User: The target is amidase effector protein 4 of the type VI secretion system, from Pseudomonadota, and the binder is a nanobody.

Target sequence: MAAALRSSWGTRDFGWSGTGSAPKAASGVQGIICFMNIPGFGGQGHIDLWDKDHAIGSAYWNAGTIWLWRLS

Starting nanobody: QVQLVESGGGSVQPGGSLRLSCVVSGYTSSNILIGWFRQVPGKGLEWVSGIRRSSGNTYYADSVKGRFTISQDNAKNTVYLQMNSLKPEDTAMYYCAAMHLNILGETLEVYWGKGTQVTVSS

The predicted pose of the binder on its target:
């Protein structure tokens, strides 16, 4: 059973509505970031690694909903 | 169904090396994140390293940078964690996980392996 592992990721640590730029609260955080309801994506989202001040791959600050889990 | 199987754990002395493997099956898309996590009994889960499979872009926690290297062999559906210069504080159960948003972008899907124990002691 991996209940403890699954519960570590339960509620996100941060959530925002996108405004076109990275929120200050994300600075210095290391973890998993999800961009949801991205305009033009047909309801698809994007998941990436967040390393303090940037996504390793891509960021979509115009997404309707942005969640971040602190993992380090 | 997505399955992950870790291997390569064991006991080593400080300064030693181990290579962990995570074999991933059941995925047909390269648009996923694969990560290594570790847990010391009585402590929370620590994210150690990750790789975006489609781009090969990598992440490392500060505590392991310069010592650990994540890599992938897509022909074998395997992600590796090479662990060098191991320290007693690296002792933990190591898990691999596969993460993605589903096609509707509404649900974070996370699949975990069973874990492989790494023990670093003299």
């Amino acid at each position: 059973m991996a209940a403890a592992l699954r519960s570590s990721w339960g509620t996100r640590d941060f959530g925002w509505s996108g405004t076109g730029s990275a929120p200050k609260a994300a600075s210095g955080v290391q973890g998993i970031i999800c961009f949801m309801n991205i305009p033009g994506f047909g309801g698809q989202g994007h998941i990436d690694l967040w390393d303090k001040d940037h996504a390793i791959g891509s960021a979509y600050w115009n997404a309707g909903t942005i969640w971040l889990w602190r993992l380090s | 169904q997505v399955q992950l199987v870790e291997s390569g754990g064991g006991s080593v002395q400080p300064g030693g090396s181990l290579r962990l493997s995570c074999v991933v099956s059941g995925y047909t898309s390269s648009n996923i994140l694969i990560g290594w996590f570790r847990q010391v009994p009585g402590k929370g889960l620590e994210w150690v390293s990750g790789i975006r499979r489609s781009s090969g872009n990598t992440y490392y926690a500060d505590s392991v940078k310069g010592r650990f290297t994540i890599s992938q062999d897509n022909a074998k559906n395997t992600v590796y964690l090479q662990m060098n210069s191991l320290k007693p504080e690296d002792t933990a159960m190591y898990y691999c996980a596969a993460m993605h948003l589903n096609i509707l972008g509404e649900t974070l899907e996370v699949y975990w392996g069973k874990g492989t124990q790494v023990t670093v002691s003299s």

What is the site like?

Reply: Target strands supply hydrophobic Ile32, Cys34, Met36, Ile47, Leu49, Trp67 and Trp69, along with acidic Asp48 and Asp51. Loops add Leu5, Trp9, Ile56 and Leu71. Numbering is sequential along each chain and follows no antibody scheme. All structures and binding effects here are computed and would need experimental testing.

User: The starting nanobody has no reliable placement on the target. What do His100→Tyr and Ile103→Phe in its CDR3 do?

Reply: Predicted binding is essentially unchanged. This variant has no clear placement either, so there are no contacts to interpret, and the start remains the current lead.

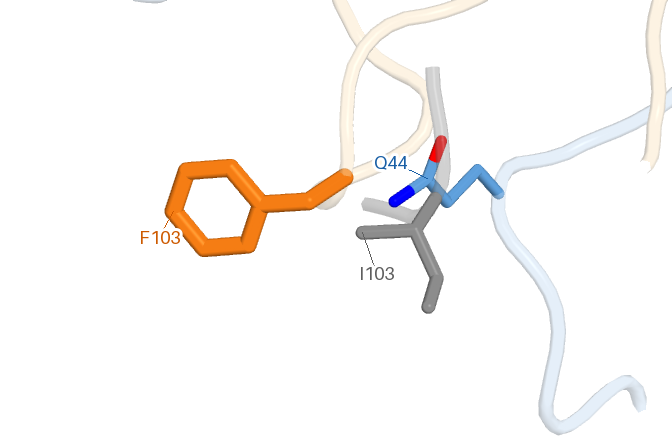
Ile103→Phe near target Gln44, with the old side chain gray, the new one orange and the target blue. Here and below, any dashes link polar atoms that lie close in one sampled model; a bond that most other predictions lack is treated as absent in the text.

User: What about Met99→Trp and Gly105→Tyr, also in CDR3 and without established contacts?

Reply: The predicted effect is about neutral, and neither is kept. Trp99 rests against target Trp9 and Ile32, while Tyr105 finds no lasting partner. A plausible hydrophobic contact need not improve the design as a whole.

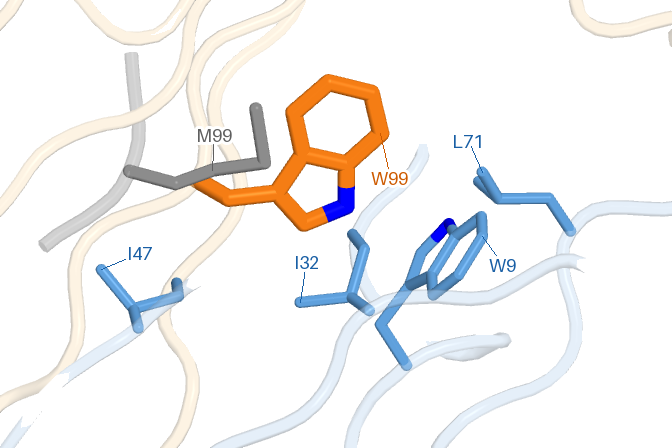
Met99→Trp with target Trp9, Ile32, Ile47 and Leu71.

User: And Leu33→Phe in CDR1 with Leu108→Tyr in CDR3, where neither leucine has a defined partner?

Reply: The calculation disfavors the pair relative to the start. The variant's position on the target is unresolved, so contacts cannot explain the decline.

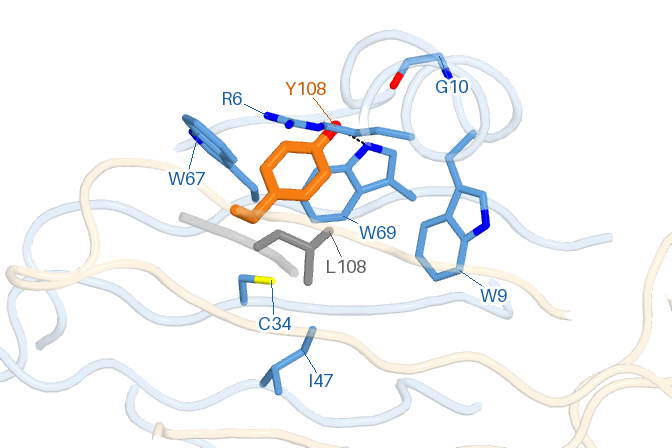
Leu108→Tyr with target Arg6, Trp9, Trp67 and Trp69.

User: How do Leu101→Phe and Leu104→Glu fare? These CDR3 leucines also lack defined contacts.

Reply: Predicted binding is stronger, and this variant becomes the current lead. Phe101 nestles against target Cys34, Met36, Trp67 and Trp69, while Glu104 makes no consistent contact. A flat, nonpolar ring suits sulfur-containing and aromatic neighbors, making Phe101 the likelier contributor, though the two changes are not separated here.

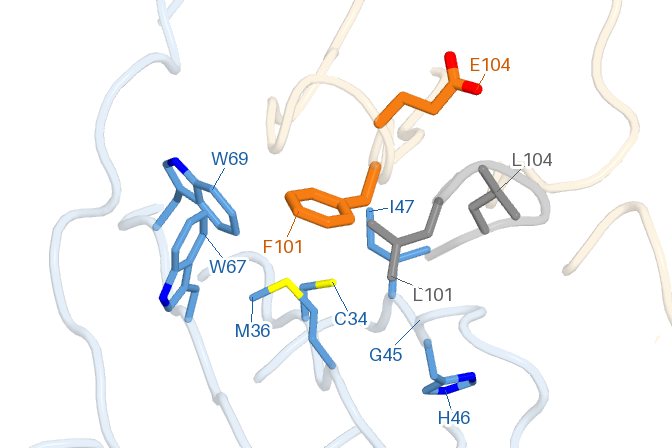
Leu101→Phe and Leu104→Glu with target Cys34, Met36, Trp67 and Trp69.

User: Binder Tyr59 in CDR2 lies against target Ile56 and Gly57. What if Tyr59→Phe comes with Phe101→Leu at the Cys34 patch of the target?

Reply: The predicted effect is negative, so the current lead stands. Leu101 reaches the same patch, but the nanobody shifts, and Phe59 meets target Gln30, Leu49, Asp51 and Ile56. Framework Leu45 and Trp47 lose target Leu5 and Ile56, respectively. Leucine may fill the patch less well, or the missing hydroxyl may matter.

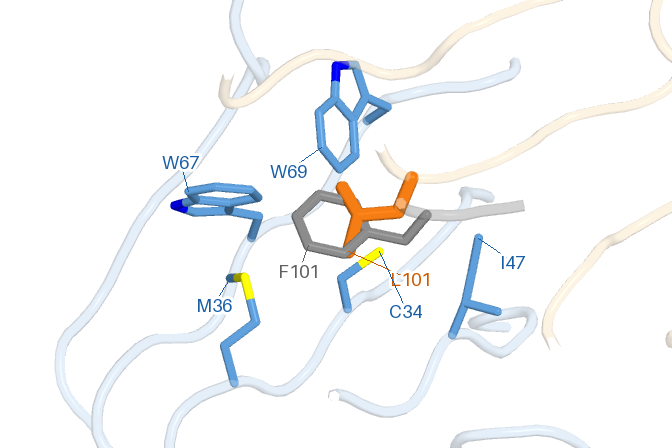
Phe101→Leu with target Cys34, Met36, Ile47, Trp67 and Trp69.

User: Binder Ile103 only grazes target Gly43, Gln44 and Gly45, and binder Glu106 leans on target Trp67. What about Ile103→Tyr with Glu106→Leu?

Reply: This variant is expected to be a stronger binder, and both changes join the current lead. Tyr103 lies against target Cys34, Met36 and Gly45 and hydrogen-bonds to the His46 backbone. Leu106 keeps the Trp67 contact, although framework Gln39 loses target Ala2. Tyrosine probably extends the packing while anchoring it with a polar bond, and leucine may suit the tryptophan ring better than a carboxylate does. Either could contribute.

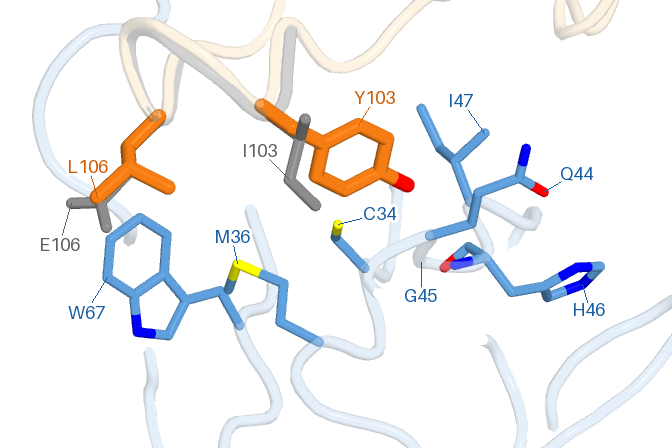
Ile103→Tyr and Glu106→Leu with target Cys34, Met36, Gly45, His46 and Trp67.

User: What of Phe101→His and Leu106→Phe? Both old residues touch target Trp67, and Phe101 also covers Cys34, Met36 and Trp69.

Reply: Predicted binding is much weaker than for the current lead, and no dependable binding mode remains. Histidine is aromatic but more polar, possibly a poor match for this patch. Phe106 could also be too bulky.

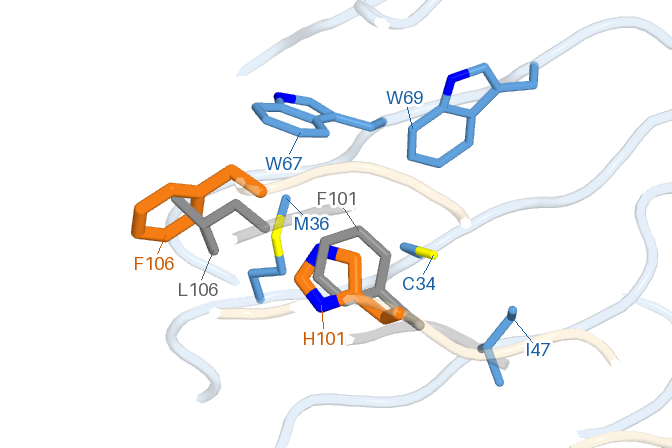
Phe101→His and Leu106→Phe with target Cys34, Met36, Trp67 and Trp69.

User: Arg52 in CDR2 forms a salt bridge with target Asp48 and hydrogen-bonds to His46 and the Ile47 backbone. What happens with Arg52→Ala plus Phe101→Ala?

Reply: The calculation strongly disfavors them, and the nanobody can no longer be placed with confidence. Alanine removes both the charge pairing and the ring on the hydrophobic patch. Either loss could be responsible.

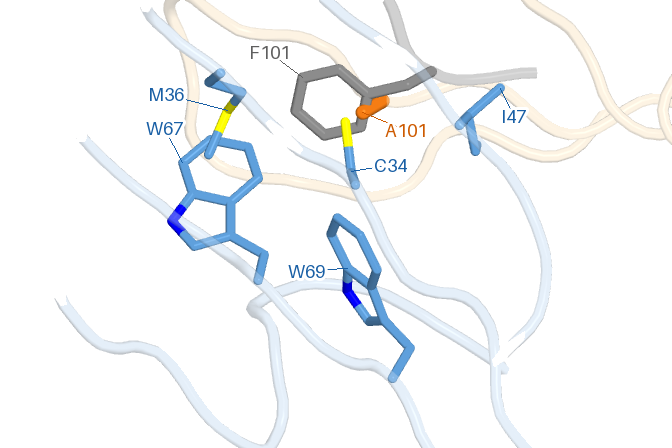
Phe101→Ala with target Cys34, Met36, Ile47, Trp67 and Trp69.

User: Suppose Phe101→Leu accompanies Val110→Phe, where the CDR3 valine touches target Trp9?

Reply: The predicted effect is strongly negative. Phe110 reaches target Trp9, Ile32 and Leu71, but Leu101 holds only Cys34 and Met36, giving up the tryptophans. Binder Tyr103 also loses target Cys34 and its bond to the His46 backbone. Extra packing at 110 apparently cannot offset a loosened grip on that patch.

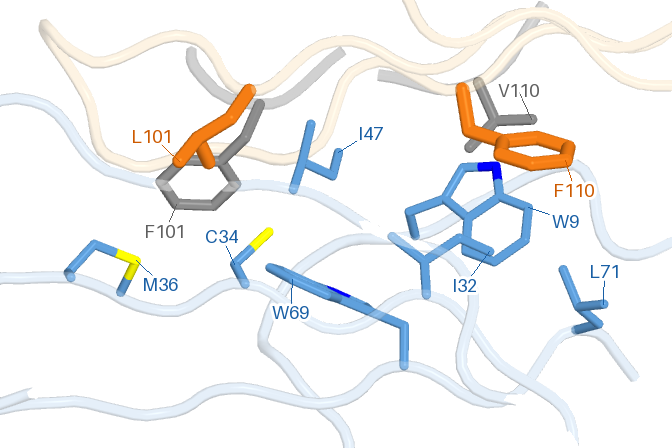
Phe101→Leu and Val110→Phe with target Trp9, Ile32, Cys34, Met36 and Leu71.

User: Binder Leu33 sits on target Asp48 and Leu49, and binder Tyr103 on Cys34, Met36 and Gly45. How about Leu33→Val with Tyr103→Gln?

Reply: A much weaker binder is expected, with no trustworthy placement. Glutamine can hydrogen-bond but lacks tyrosine's broad ring, and valine has less reach than leucine, so both may sacrifice packing.

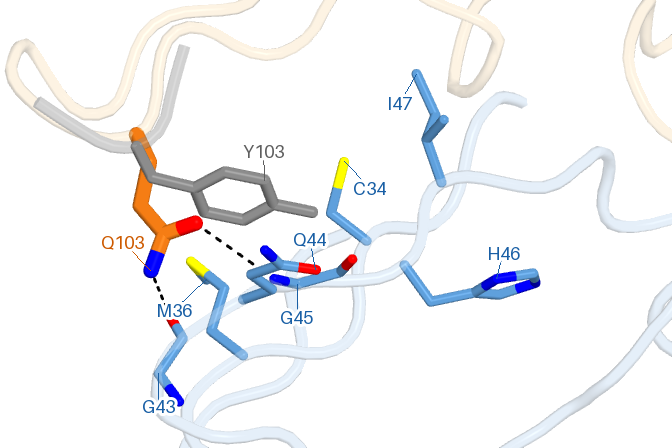
Tyr103→Gln with target Cys34, Met36, Gly45 and His46.

User: And Leu33→Tyr, at that Asp48 and Leu49 contact, with Tyr59→Asp, beside target Ile56 and Gly57?

Reply: This pair is heavily disfavored by the calculation. Tyr33 retains only target Leu49, and Asp59 only Ile56. Aspartate offers less packing surface and brings negative charge toward an acidic region, while tyrosine may fit poorly at 33.

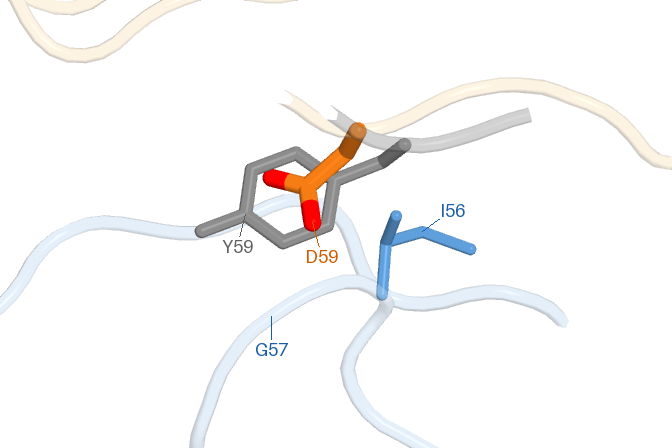
Tyr59→Asp with target Ile56 and Gly57.

User: Binder Asn102 has no persistent target contact. What does Asn102→Asp do alone?

Reply: Predicted binding becomes far weaker. Asp102 has no steady partner either, yet the nanobody moves. Its N-terminus picks up the target's N-terminus, while framework Leu45 and Tyr95 leave target Leu5, and Trp112 loses its bond to the target Arg6 backbone. Local contacts do not explain this, but a charge between Phe101 and Tyr103 might alter the loop's shape.

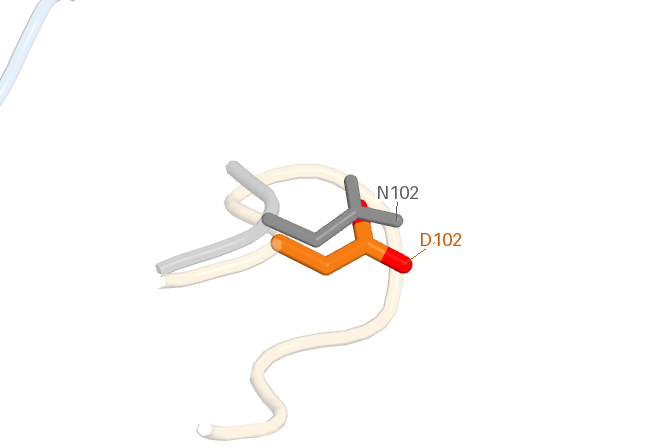
Asn102→Asp, with no target residue close enough to draw.

User: What about Tyr59→Gly and Val110→Asp, replacing the residues on the target's Ile56 loop and on Trp9?

Reply: The variant is expected to bind more weakly than the current lead. Asp110 hydrogen-bonds to target Ser8 and Trp9 and still touches the latter, but Gly59 merely brushes Leu49, Asp51 and Ile56. The nanobody shifts, losing framework contacts with target Leu5 and Ile56. The new bonds may not repay the lost packing and the cost of stripping water from a charge.

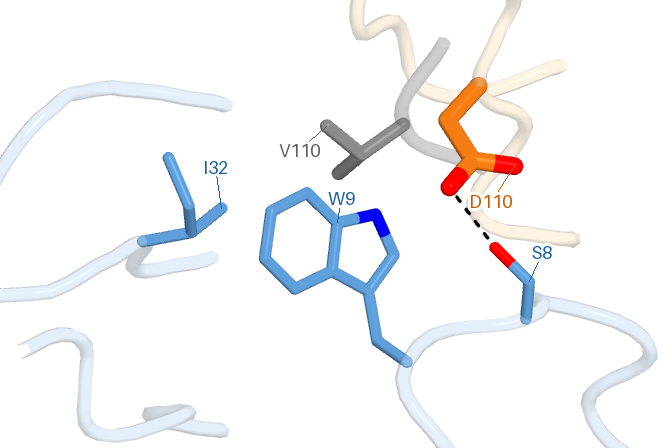
Val110→Asp with target Ser8, Trp9 and Ile32.

User: Asn57 in CDR2 has no regular partner, whereas Tyr103 bonds to the target His46 backbone. What follows from Asn57→Pro and Tyr103→Ile?

Reply: Their predicted effect is negative. In a shifted complex, Pro57 meets target Ile56 and Gly57, but Ile103 only skims Gly43. Isoleucine makes little contact here in the earlier lead too, suggesting that this position needs tyrosine's reach.

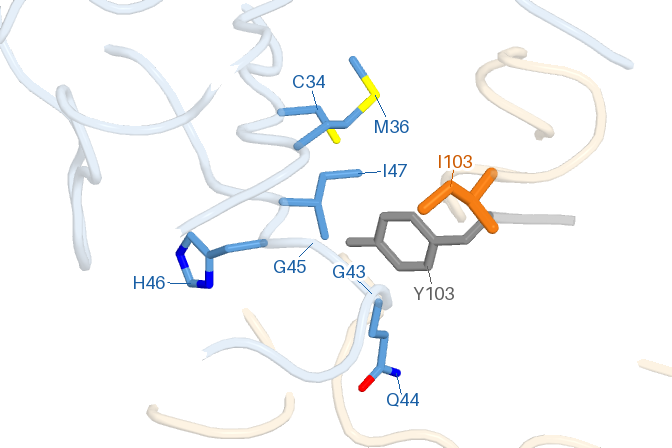
Tyr103→Ile with target Cys34, Met36, Gly43, Gly45 and His46.

User: How does Leu33→Tyr, by target Asp48 and Leu49, combine with Val110→Trp, by target Trp9?

Reply: Predicted binding is far weaker, and the complex has no well-defined arrangement. Large rings may crowd places that smaller aliphatic side chains already fit, though neither change is isolated.

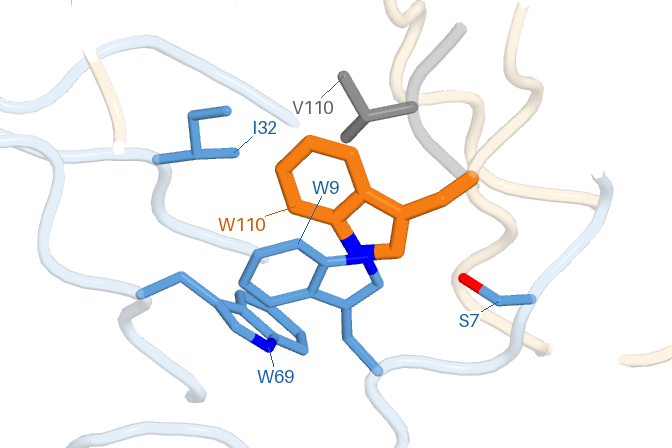
Val110→Trp with target Ser7, Trp9, Ile32 and Trp69.

User: Binder His100 makes only glancing contact with target Ile47. What about His100→Trp?

Reply: It is strongly disfavored by the calculation. Trp100 still hardly reaches Ile47, and the nanobody repositions. Binder Tyr103 loses target Cys34 and the His46 backbone bond, while binder Asp62 approaches the like-charged target Asp51. The added bulk seems to disturb neighboring contacts without supplying its own.

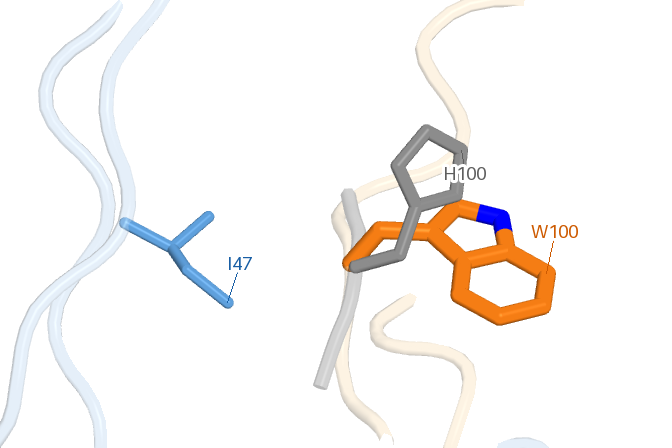
His100→Trp with target Ile47.

User: And Tyr59→Ile with Phe101→Leu, at the target's Ile56 loop and Cys34 patch?

Reply: The prediction is for weaker binding. The nanobody shifts, with Ile59 on target Gln30, Leu49 and Asp51. Leu101 touches target Cys34 and Met36 but misses Trp67 and Trp69, and binder Tyr103 slips off Cys34. This again suggests a preference for phenylalanine at 101, although each return to leucine comes with another change.

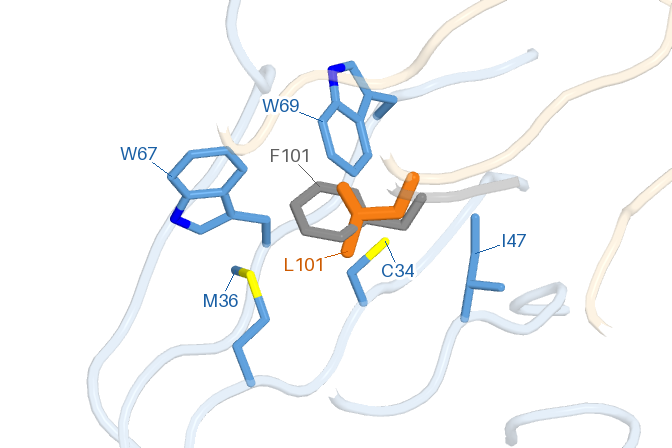
Phe101→Leu with target Cys34, Met36, Ile47, Trp67 and Trp69.

User: The binder's own Ile32, in CDR1, has no stable contact with the target. What does Ile32→Ala do?

Reply: The predicted effect is positive, and this variant becomes the current lead. Ala32 makes no stable contact either, so the interface offers no direct explanation. A smaller side chain might help CDR1 position the neighboring Leu33.

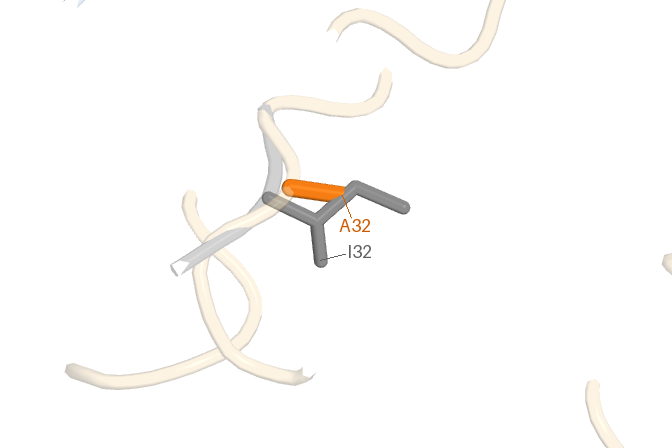
Binder Ile32→Ala, with no target residue close enough to draw.

User: Which design comes out best overall?

Reply: It is the one carrying Ile32→Ala, Leu101→Phe, Ile103→Tyr, Leu104→Glu and Glu106→Leu. It is expected to be a much stronger binder than the start, though confidence in its modelled interface is moderate.

Final sequence: QVQLVESGGGSVQPGGSLRLSCVVSGYTSSNALIGWFRQVPGKGLEWVSGIRRSSGNTYYADSVKGRFTISQDNAKNTVYLQMNSLKPEDTAMYYCAAMHFNYEGLTLEVYWGKGTQVTVSS

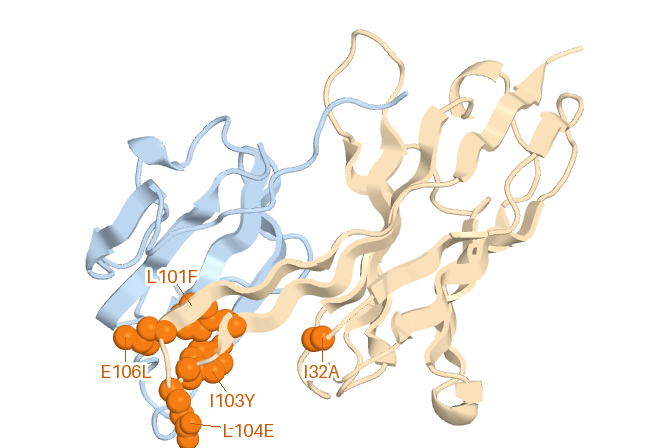
The whole final complex, with the target pale blue, the binder pale orange and the side chains that differ from the start as orange spheres.

User: What does this target want from a binder?

Reply: The predictions favor a CDR3 that covers the target's hydrophobic strands. Phe101 puts a nonpolar ring on target Cys34, Met36, Ile47, Trp67 and Trp69, while Tyr103 packs alongside and hydrogen-bonds to the Gly45 and His46 backbone. Nonaromatic hydrophobic residues surround them: Met99 on target Ile32 and Leu49, Leu106 on Trp67, and Leu108 and Val110 on Trp9.

Elsewhere, the favored design pairs binder Arg52 with target Asp48, rests Leu33 on Asp48 and Leu49, and lays Tyr59 over Ile56 and Gly57. The framework takes part too, with Phe37 and Trp47 on target Leu49, and Leu45, Tyr95 and Trp112 on Leu5.

The calculation disfavors variants that replace binder Phe101, Tyr103 or Tyr59, or put large rings at 33 or 110, although that evidence comes from paired changes. Single changes show that binder positions with little target contact also matter: the predictions favor alanine at 32 and argue against tryptophan at 100 and aspartate at 102.